# Editing an antibody against an AfsR/SARP family regulator

The target is an AfsR/SARP family transcriptional regulator from Micromonosporaceae.

Target sequence: MTVQFRVLGPPEVVRNGRVVPLGGPKQQALLALFLLRPNRFVAAGWLVDALWDARPPASAQTTLRTYVAGLRRAVEPQRSHREPARVLRSHPRGYELRVDADAVDADGVLGG

Starting antibody Fv, numbered sequentially along each chain: VH: EVQLVESGGGLVQPGGSLRLSCAASGYQFRPAIKNWVRQAPGKGLEWMGWIINGPTLKIYADSVKGRFTFSLDTSKSTAYLQMNSLRAEDTAVYYCARVNDLYNASYWGQGTLVTVSS VL: DIQMTQSPSSLSASVGDRVTITCKASQNIYNDGAWYQQKPGKAPKALIYSASKKASGVPYRFSGSGSGTDFTLTISSLQPEDFATYYCQQDLQPPYTFGQGTKVEIK

Folding the sequences together gives this model.
């Protein structure tokens, strides 16, 4: 199973050559936030502040968890609930999206 | 080669307005974080905020919130910083910067000087 | 806001010396510390990301270490071109605060 990320337009998850629906604008924004800090711990509070411009509704934490679960299903749909997440990992108070450098359609920035 | 070039700096009176541009070349990356950082003469670095495209998200530092607005024109690969209600303490060199953690790289422009004085 | 406190504020060292600059965060920032070099009249240049990962094109003599609240930039053998001001930064959460800077003078 091949998972790719498109970022030269609206952020998209592509699985086996097909775009996986992520939902509305906030779910797409969540993917963008992870792709801008790939392979790093991203605090849940940071995500909440970014997604709601530092004015979160009372339900923001629950809504974020729902968005993360949806994104996790998009990037690893065959994971059983007993297996550790390998791509979108949970940590205490945050998350991490593991991304190989060649899995993103971003412009290849040459070292320099 | 990735390049960022700031422009639009200059002398402005307190209470005035100014728009800075940050033009990017050598890549067509979206989404991208464009950070704005400033440095008052002889002082350290101050992070001012960032903007990303697609969808557009913005975060401002408290020191500029309400007075400064970030925007993007992705067709021109250009970020803008609209500065209103300028104060003497806004005098600084203004940088735009893009970080790409996938490749452990960052790109900074050369900076543009904004001077706010009577 | 997370405060980043650098030490020392300035230092003088000879070519070939080992130089160590430290940075202390006011709270746990995990590995989200970065280091920058800025020469007079120039934009900052990234040296270290994620506490210890070297940015592209950075000489081997630069290394970063630490986690949690305590971070260190080390220059193993100071060269004349290393005259600059060095800044640490946390990028865990906004505002992405910088340290006050450390000016390195070569004598």
């Amino acid at each position: 199973m091949t998972v790719q990320f498109r970022v030269l337009g609206p952020p998209e998850v592509v699985r086996n050559g097909r775009v996986v629906p992520l939902g509305g604008p906030k779910q797409q924004a969540l993917l963008a936030l992870f792709l801008l800090r790939p392979n790093r711990f991203v605090a849940a509070g940071w995500l909440v502040d970014a997604l709601w411009d530092a004015r979160p509704p009372a339900s923001a934490q629950t809504t974020l968890r729902t968005y993360v679960a949806g994104l996790r299903r998009a990037v690893e749909p065959q994971r059983s609930h007993r297996e550790p997440a390998r791509v979108l990992r949970s940590h205490p108070r945050g998350y991490e999206l593991r991304v190989d450098a060649d899995a993103v359609d971003a412009d290849g920035v040459l070292g320099g | 080669e990735v390049q960022l070039v700031e422009s639009g700096g200059g002398l402005v009176q307190p209470g005035g307005s100014l728009r800075l541009s940050c033009a990017a070349s050598g890549y067509q990356f979206r989404p991208a974080i464009k950070n704005w950082v400033r440095q008052a003469p002889g002082k350290g670095l101050e992070w001012m905020g960032w903007i990303i495209n697609g969808p557009t998200l913005k975060i401002y530092a408290d020191s500029v919130k309400g007075r400064f607005t970030f925007s993007l024109d992705t067709s021109k690969s250009t970020a803008y910083l609209q500065m209103n209600s300028l104060r003497a303490e806004d005098t600084a060199v203004y940088y735009c910067a893009r970080v790409n953690d996938l490749y452990n790289a960052s790109y900074w422009g050369q900076g543009t000087l904004v001077t706010v004085s009577s | 806001d997370i405060q980043m406190t650098q030490s020392p504020s300035s230092l003088s060292a000879s070519v070939g010396d080992r130089v160590t600059i430290t940075c202390k965060a006011s709270q746990n920032i995990y590995n989200d510390g970065a280091w920058y070099q800025q020469k007079p009249g120039k934009a900052p240049k990234a040296l270290i990301y994620s506490a210890s990962k070297k940015a592209s094109g950075v000489p081997y003599r630069f290394s970063g270490s630490g986690s949690g609240t305590d971070f260190t930039l080390t220059i193993s053998s100071l060269q004349p071109e290393d005259f600059a001001t060095y800044y640490c930064q946390q990028d865990l959460q906004p505002p992405y605060t910088f340290g006050q800077g450390t000016k390195v003078e070569i004598k």

The structures and binding effects described here are model predictions, so experiments could tell a different story.

## Heavy-chain CDR-H1 and CDR-H2

The first round makes heavy-chain P31L, and predicted affinity rises. The proline in CDR-H1 rests against target V7, A32 and L36. Leucine keeps V7 and L36 and trades A32 for L35, probably because its longer side chain reaches further into this hydrophobic patch. The gain comes even though heavy-chain F29 lets go of target V7 and A106, and heavy-chain R30 loses a backbone hydrogen bond to V7. This design becomes the parent.

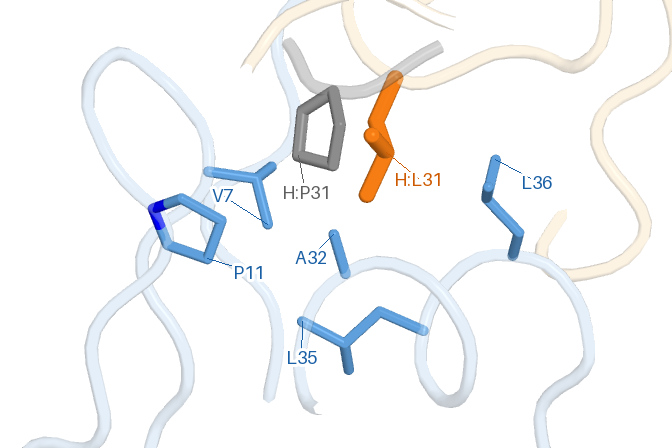
Heavy-chain P31L beside target V7, A32, L35 and L36, with the old side chain in gray, the new one in orange and target residues in blue. Dashes in these pictures mark polar contacts in a single prediction; the text follows the consensus of the predictions, so the two can differ.

Heavy-chain P55F, in CDR-H2, comes out behind in the prediction. Proline touches target A29, and phenylalanine adds P11 and A32, but heavy-chain L31 loses its contact with target L35. The ring may crowd the patch that leucine occupies, or the loop may need proline's rigidity. The parent keeps its proline.

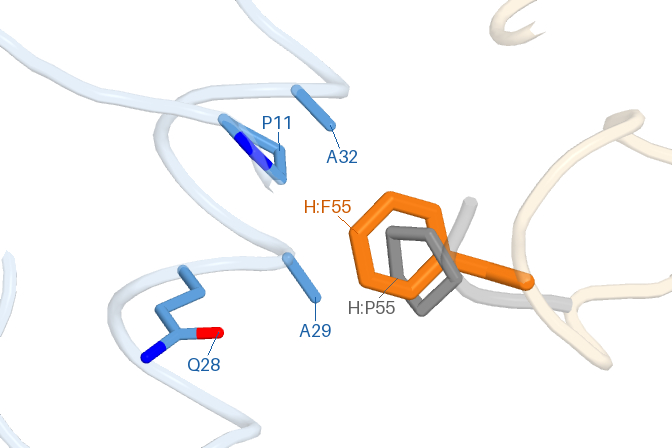
Heavy-chain P55F with target P11, Q28, A29 and A32.

## Light-chain CDR-L1 and target R40

With light-chain D32N, predicted binding is improved. The aspartate forms a salt bridge with target R40, whereas asparagine hydrogen-bonds to both R40 and the backbone of target F41. Light-chain S50 also gains a hydrogen bond to R40, and heavy-chain D101 meets target P38.

An amide can donate hydrogen bonds as well as accept them. Since R40 has other acidic partners in heavy-chain D101 and light-chain D91, that versatility may be worth more than another negative charge. The edit joins the parent.

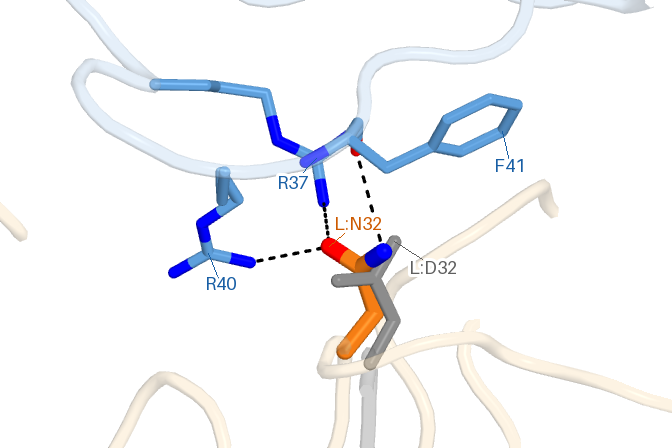
Light-chain D32N with target R37, R40 and F41.

## CDR-H3 and the surrounding loops

The next round pairs heavy-chain L57I with heavy-chain Y103K, and predicted affinity falls. Isoleucine keeps leucine's contact with target L33 and adds A50. Lysine gives up tyrosine's contacts with target A106 and L110 for a salt bridge to D107. An exposed ion pair may be poor compensation for lost hydrophobic contact, although the two edits cannot be judged separately. Neither is kept.

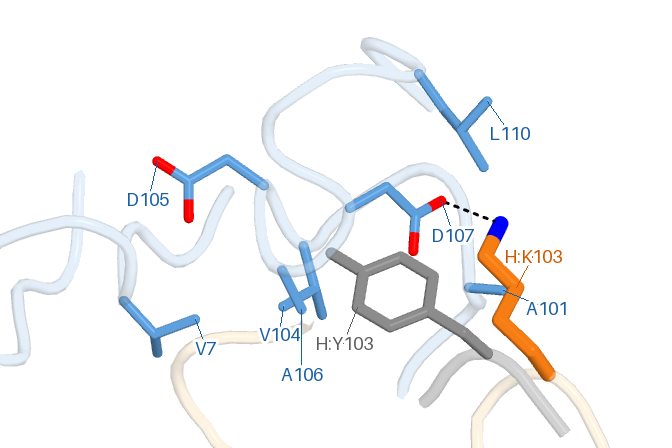
Heavy-chain Y103K near target V7, V104, A106, D107 and L110.

Together, heavy-chain D101N and light-chain Y96R are predicted to destabilize the complex. Asparagine stays against target P38 and gains a hydrogen bond to the backbone of L36, but the salt bridge to R40 disappears. The light-chain tyrosine lies against target W46 and hydrogen-bonds to both it and R37; arginine loses all this and puts a positive charge beside R37. Both edits plausibly make the antibody a poorer match for the target's arginines, and both are dropped.

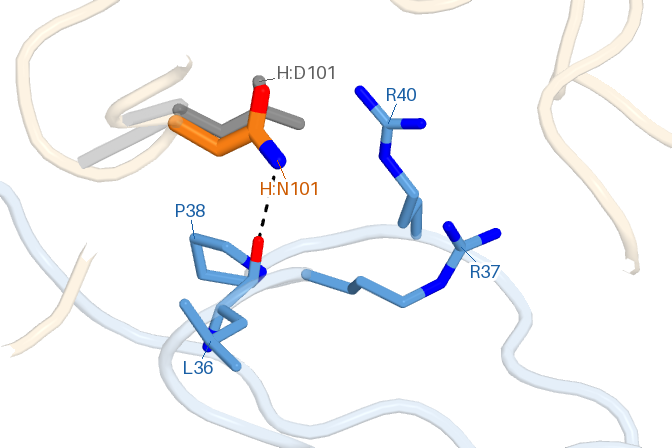
Heavy-chain D101N with target L36, R37, P38 and R40.

Predicted affinity decreases sharply with heavy-chain I33V plus heavy-chain L102K. Valine still touches target L36, as isoleucine does. Leucine 102, however, nestles against target P38 and V104, and lysine finds no lasting partner. Other contacts go too, including the hydrogen bond from light-chain N32 to target F41. A charge in a nonpolar site is the likelier culprit, though the smaller valine may contribute. The parent stands.

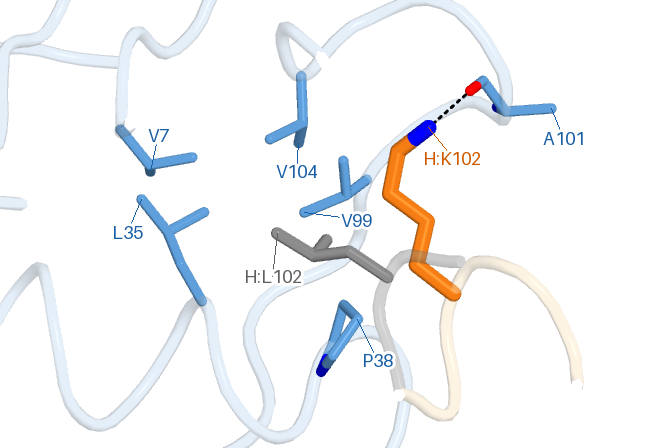
Heavy-chain L102K near target V7, L35, P38 and V104.

Heavy-chain A32S leaves predicted binding essentially unchanged. Alanine and serine both only graze target L36, so the added hydroxyl seems to have little to work with. A new contact between heavy-chain R30 and target G9 brings no evident benefit, and the edit is not adopted.

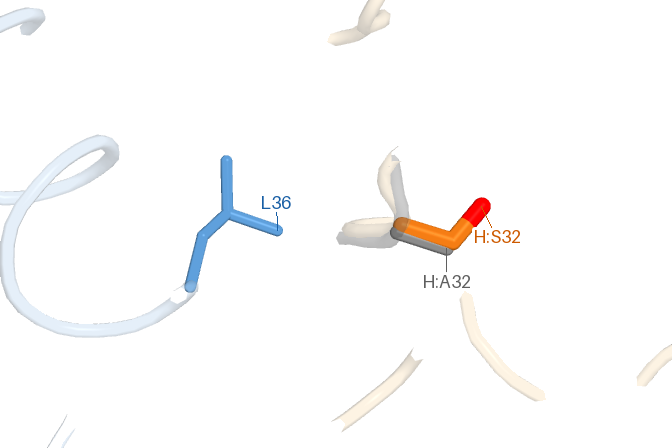
Heavy-chain A32S beside target L36.

## The light chain around target F41

Light-chain L92G comes out about level with the parent in the prediction. Leucine lies against target F41 and A43, while glycine merely brushes R37 and W46. Hydrogen bonds from light-chain Y96 to target R37 and from heavy-chain R30 to target L8 also vanish. The contacts do not explain why these losses cost so little. Leucine stays.

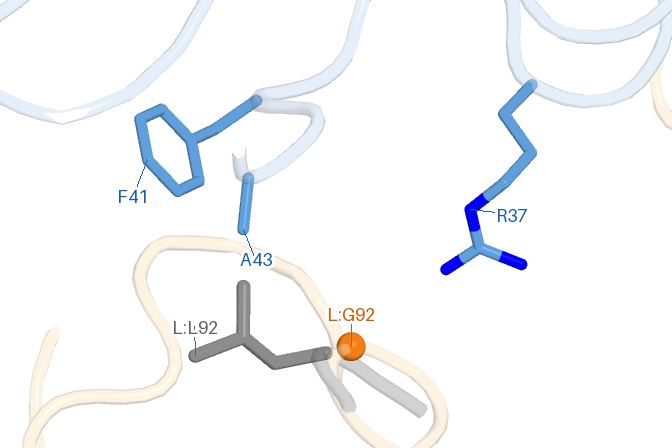
Light-chain L92G with target R37, F41 and A43.

Predicted binding is reduced by light-chain Y30L. Both side chains touch target F41, but with leucine the nearby polar network frays: light-chain N32 loses its hydrogen bond to the F41 backbone, and light-chain S50 its bond to target R40. A flat aromatic ring may sit better against phenylalanine and help hold the loop in place. The edit is discarded.

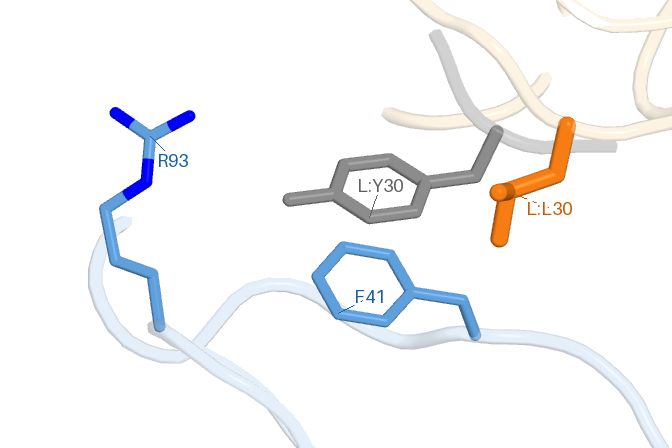
Light-chain Y30L with target F41 and R93.

At the same position, light-chain Y30K comes out behind in the prediction. Lysine also reaches target F41, and no other contacts change, so the contacts alone give no reason. What lysine and leucine have in common is the lack of a ring, which suggests that the kind of surface offered to F41 matters. The parent keeps tyrosine.

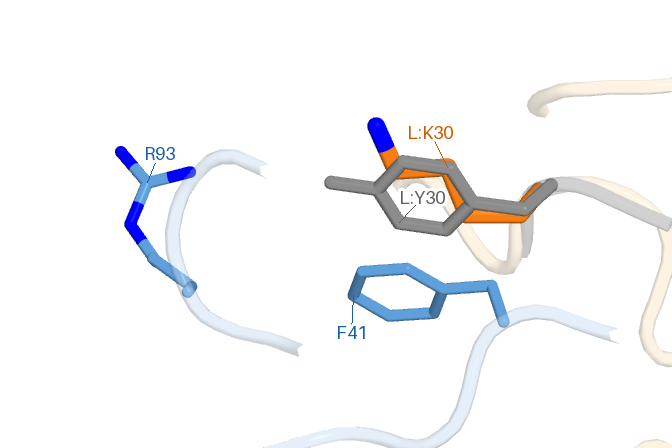
Light-chain Y30K with target F41 and R93.

## Target L36 and the neighboring CDR loops

Heavy-chain L31V is predicted to destabilize the complex. In the current parent, leucine touches target V7, P11, A32, L35 and L36, while valine holds on to only V7 and L36. Like the original proline, valine is probably too short to fill the patch, so hydrophobicity needs to come with reach. Leucine is retained.

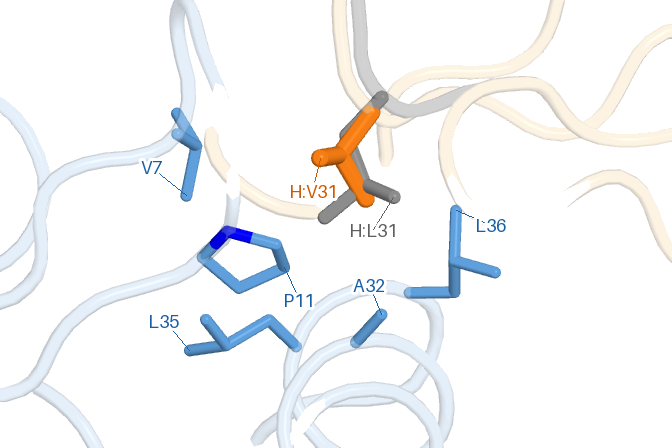
Heavy-chain L31V with target V7, P11, A32, L35 and L36.

Combining heavy-chain Q28L with light-chain Y96M leaves predicted affinity about where it was. Glutamine only skims target L110, and leucine makes no consistent contact. Methionine loses tyrosine's hydrogen bonds to target R37 and W46 and stays only loosely near them. Those bonds may be dispensable when the replacement is uncharged, though the paired edit could mask a cost. Neither edit goes forward.

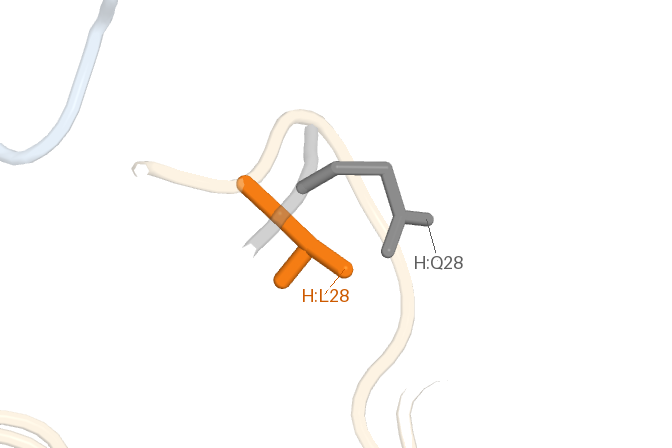
Heavy-chain Q28L, with no target residue close enough to be drawn.

## CDR-L1 beside target R40 and F41

With light-chain Y30W, predicted binding is effectively unchanged. Tryptophan takes over tyrosine's contact with target F41, and the neighboring light-chain hydrogen bonds survive. Set beside leucine and lysine, this supports a preference for an aromatic ring, with no apparent reward for a larger one. Tyrosine remains in the parent.

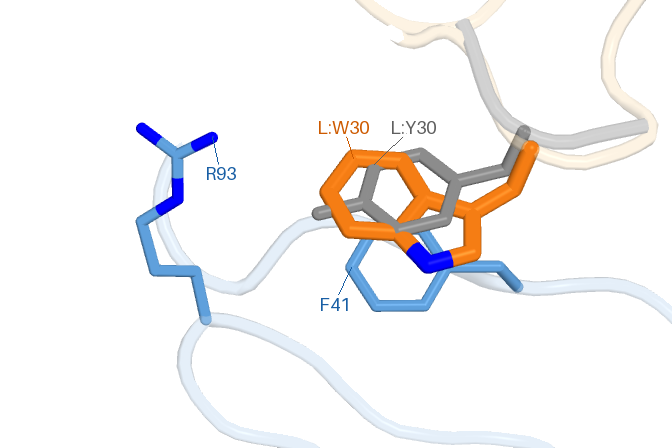
Light-chain Y30W with target F41 and R93.

Predicted affinity decreases with light-chain N32Q. Glutamine makes the same hydrogen bonds as asparagine, to target R40 and the backbone of F41. However, light-chain S50 loses R40 and heavy-chain D101 loses target P38, the very contacts that arrived with asparagine. The extra methylene may push these neighbors out of position. Taken with the original aspartate, this points to a site suited to a short, neutral amide, and asparagine stays.

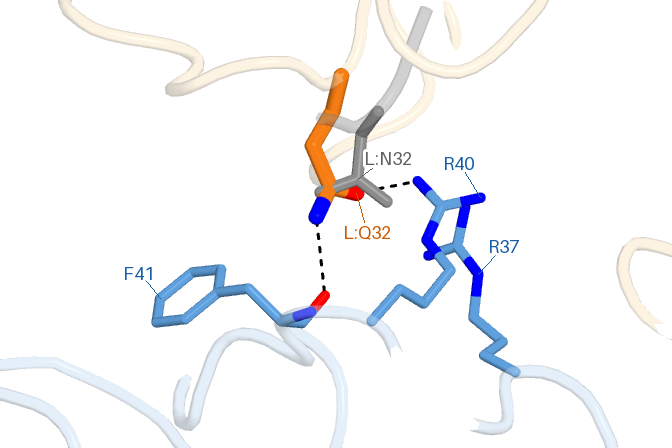
Light-chain N32Q with target R37, R40 and F41.

## CDR-H1 and the target's helices

Heavy-chain L31M and heavy-chain I33F together come out ahead in the prediction. Methionine keeps leucine's contacts with target P11, A32 and L36 but gives up V7 and L35. At position 33, isoleucine touches only target L36, whereas phenylalanine spans L33, L36, R37 and W46. Heavy-chain N100 also comes to rest on L36, while heavy-chain D101 loses target P38.

The ring plausibly fills space between the target's helices, with the long, flexible methionine fitting alongside. Neither edit is tested alone, so the credit belongs to the pair, and both enter the parent.

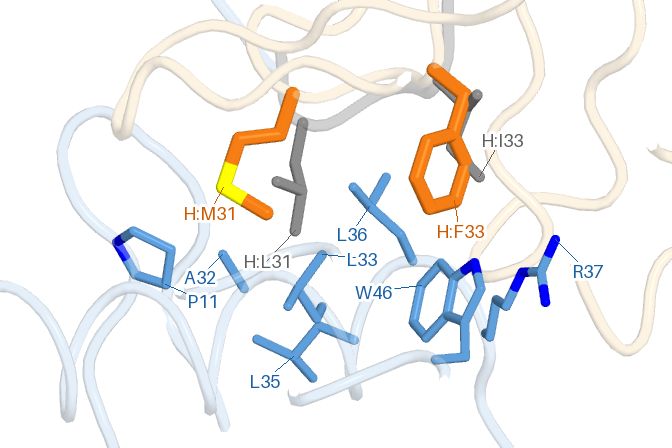
Heavy-chain L31M and I33F with target P11, A32, L33, L36, R37 and W46.

## Loop contacts in CDR-L1 and CDR-H2

Light-chain N31F lowers predicted affinity. Asparagine lies against target R40 and hydrogen-bonds to the backbone of F41, while phenylalanine makes no stable contact. Light-chain N32 loses its own bond to F41 as well. The exposed backbone here seems to call for a small polar partner, a role that a bulky hydrocarbon ring cannot fill. The parent is left as it is.

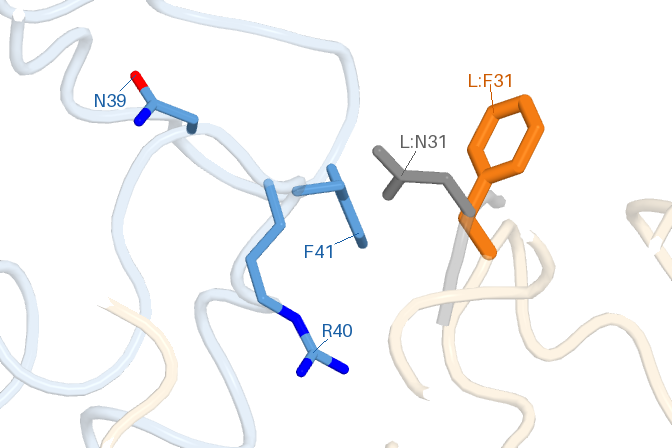
Light-chain N31F with target N39, R40 and F41.

Heavy-chain I59P comes out far behind in the prediction. Isoleucine sits against target D49 and A50, and proline holds neither. Heavy-chain W50 also loses target A50, and heavy-chain L57 loses target L33. Proline lacks a backbone NH and restricts the chain's shape, so it may distort the strand that presents these side chains. The edit is not kept.

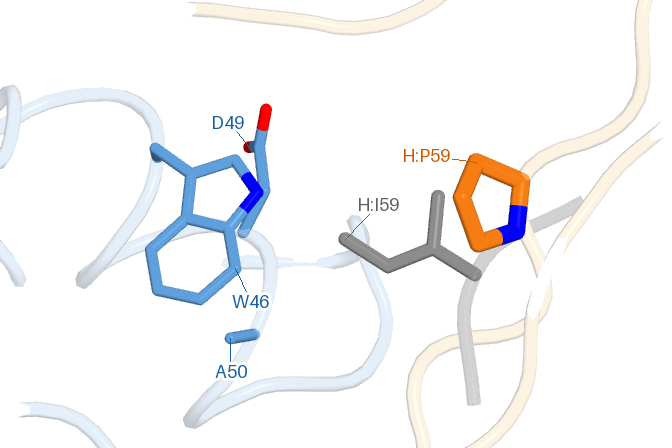
Heavy-chain I59P with target W46, D49 and A50.

## The whole interface

The best design carries heavy-chain P31M and I33F and light-chain D32N. Its predicted binding is greatly improved over the start, and its interface is modelled with confidence.

Final sequence: VH: EVQLVESGGGLVQPGGSLRLSCAASGYQFRMAFKNWVRQAPGKGLEWMGWIINGPTLKIYADSVKGRFTFSLDTSKSTAYLQMNSLRAEDTAVYYCARVNDLYNASYWGQGTLVTVSS VL: DIQMTQSPSSLSASVGDRVTITCKASQNIYNNGAWYQQKPGKAPKALIYSASKKASGVPYRFSGSGSGTDFTLTISSLQPEDFATYYCQQDLQPPYTFGQGTKVEIK

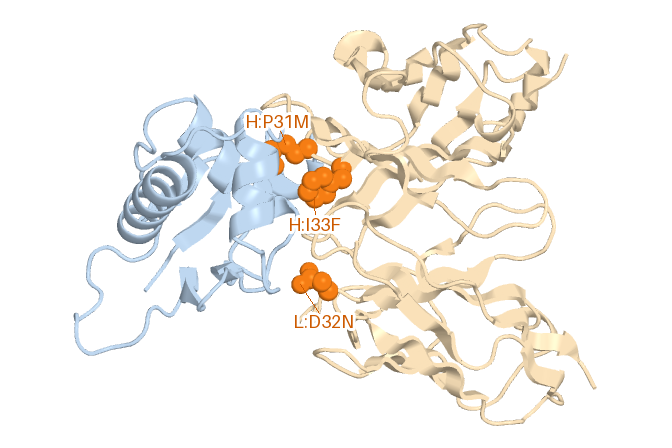
The final complex, with the target in pale blue, the antibody in pale orange and side chains that differ from the start as orange spheres.

The predictions favor generous hydrophobic coverage of target A32, L33, L36 and W46. That means a long nonpolar side chain at heavy-chain 31, either leucine or, in the best design, methionine paired with phenylalanine at 33. They also favor keeping heavy-chain I59 against target D49 and A50, P55 against target A29 and, on evidence from paired edits, L102 and Y103 on the nonpolar surface around target V7.

Around target R37, R40 and F41, the predicted preference is for precisely placed polar groups. Asparagines at light-chain 31 and 32 bond to the F41 backbone, heavy-chain D101 and light-chain D91 supply negative charge, and an aromatic ring at light-chain 30 meets the F41 side chain. Heavy-chain 28 and 32 and light-chain 92 appear more forgiving.

The predictions argue against short side chains at heavy-chain 31, proline at heavy-chain 59, and extra bulk at heavy-chain 55 or light-chain 31 and 32. They also disfavor every design that introduces a positive charge, whether beside the target's arginines or on its hydrophobic patches.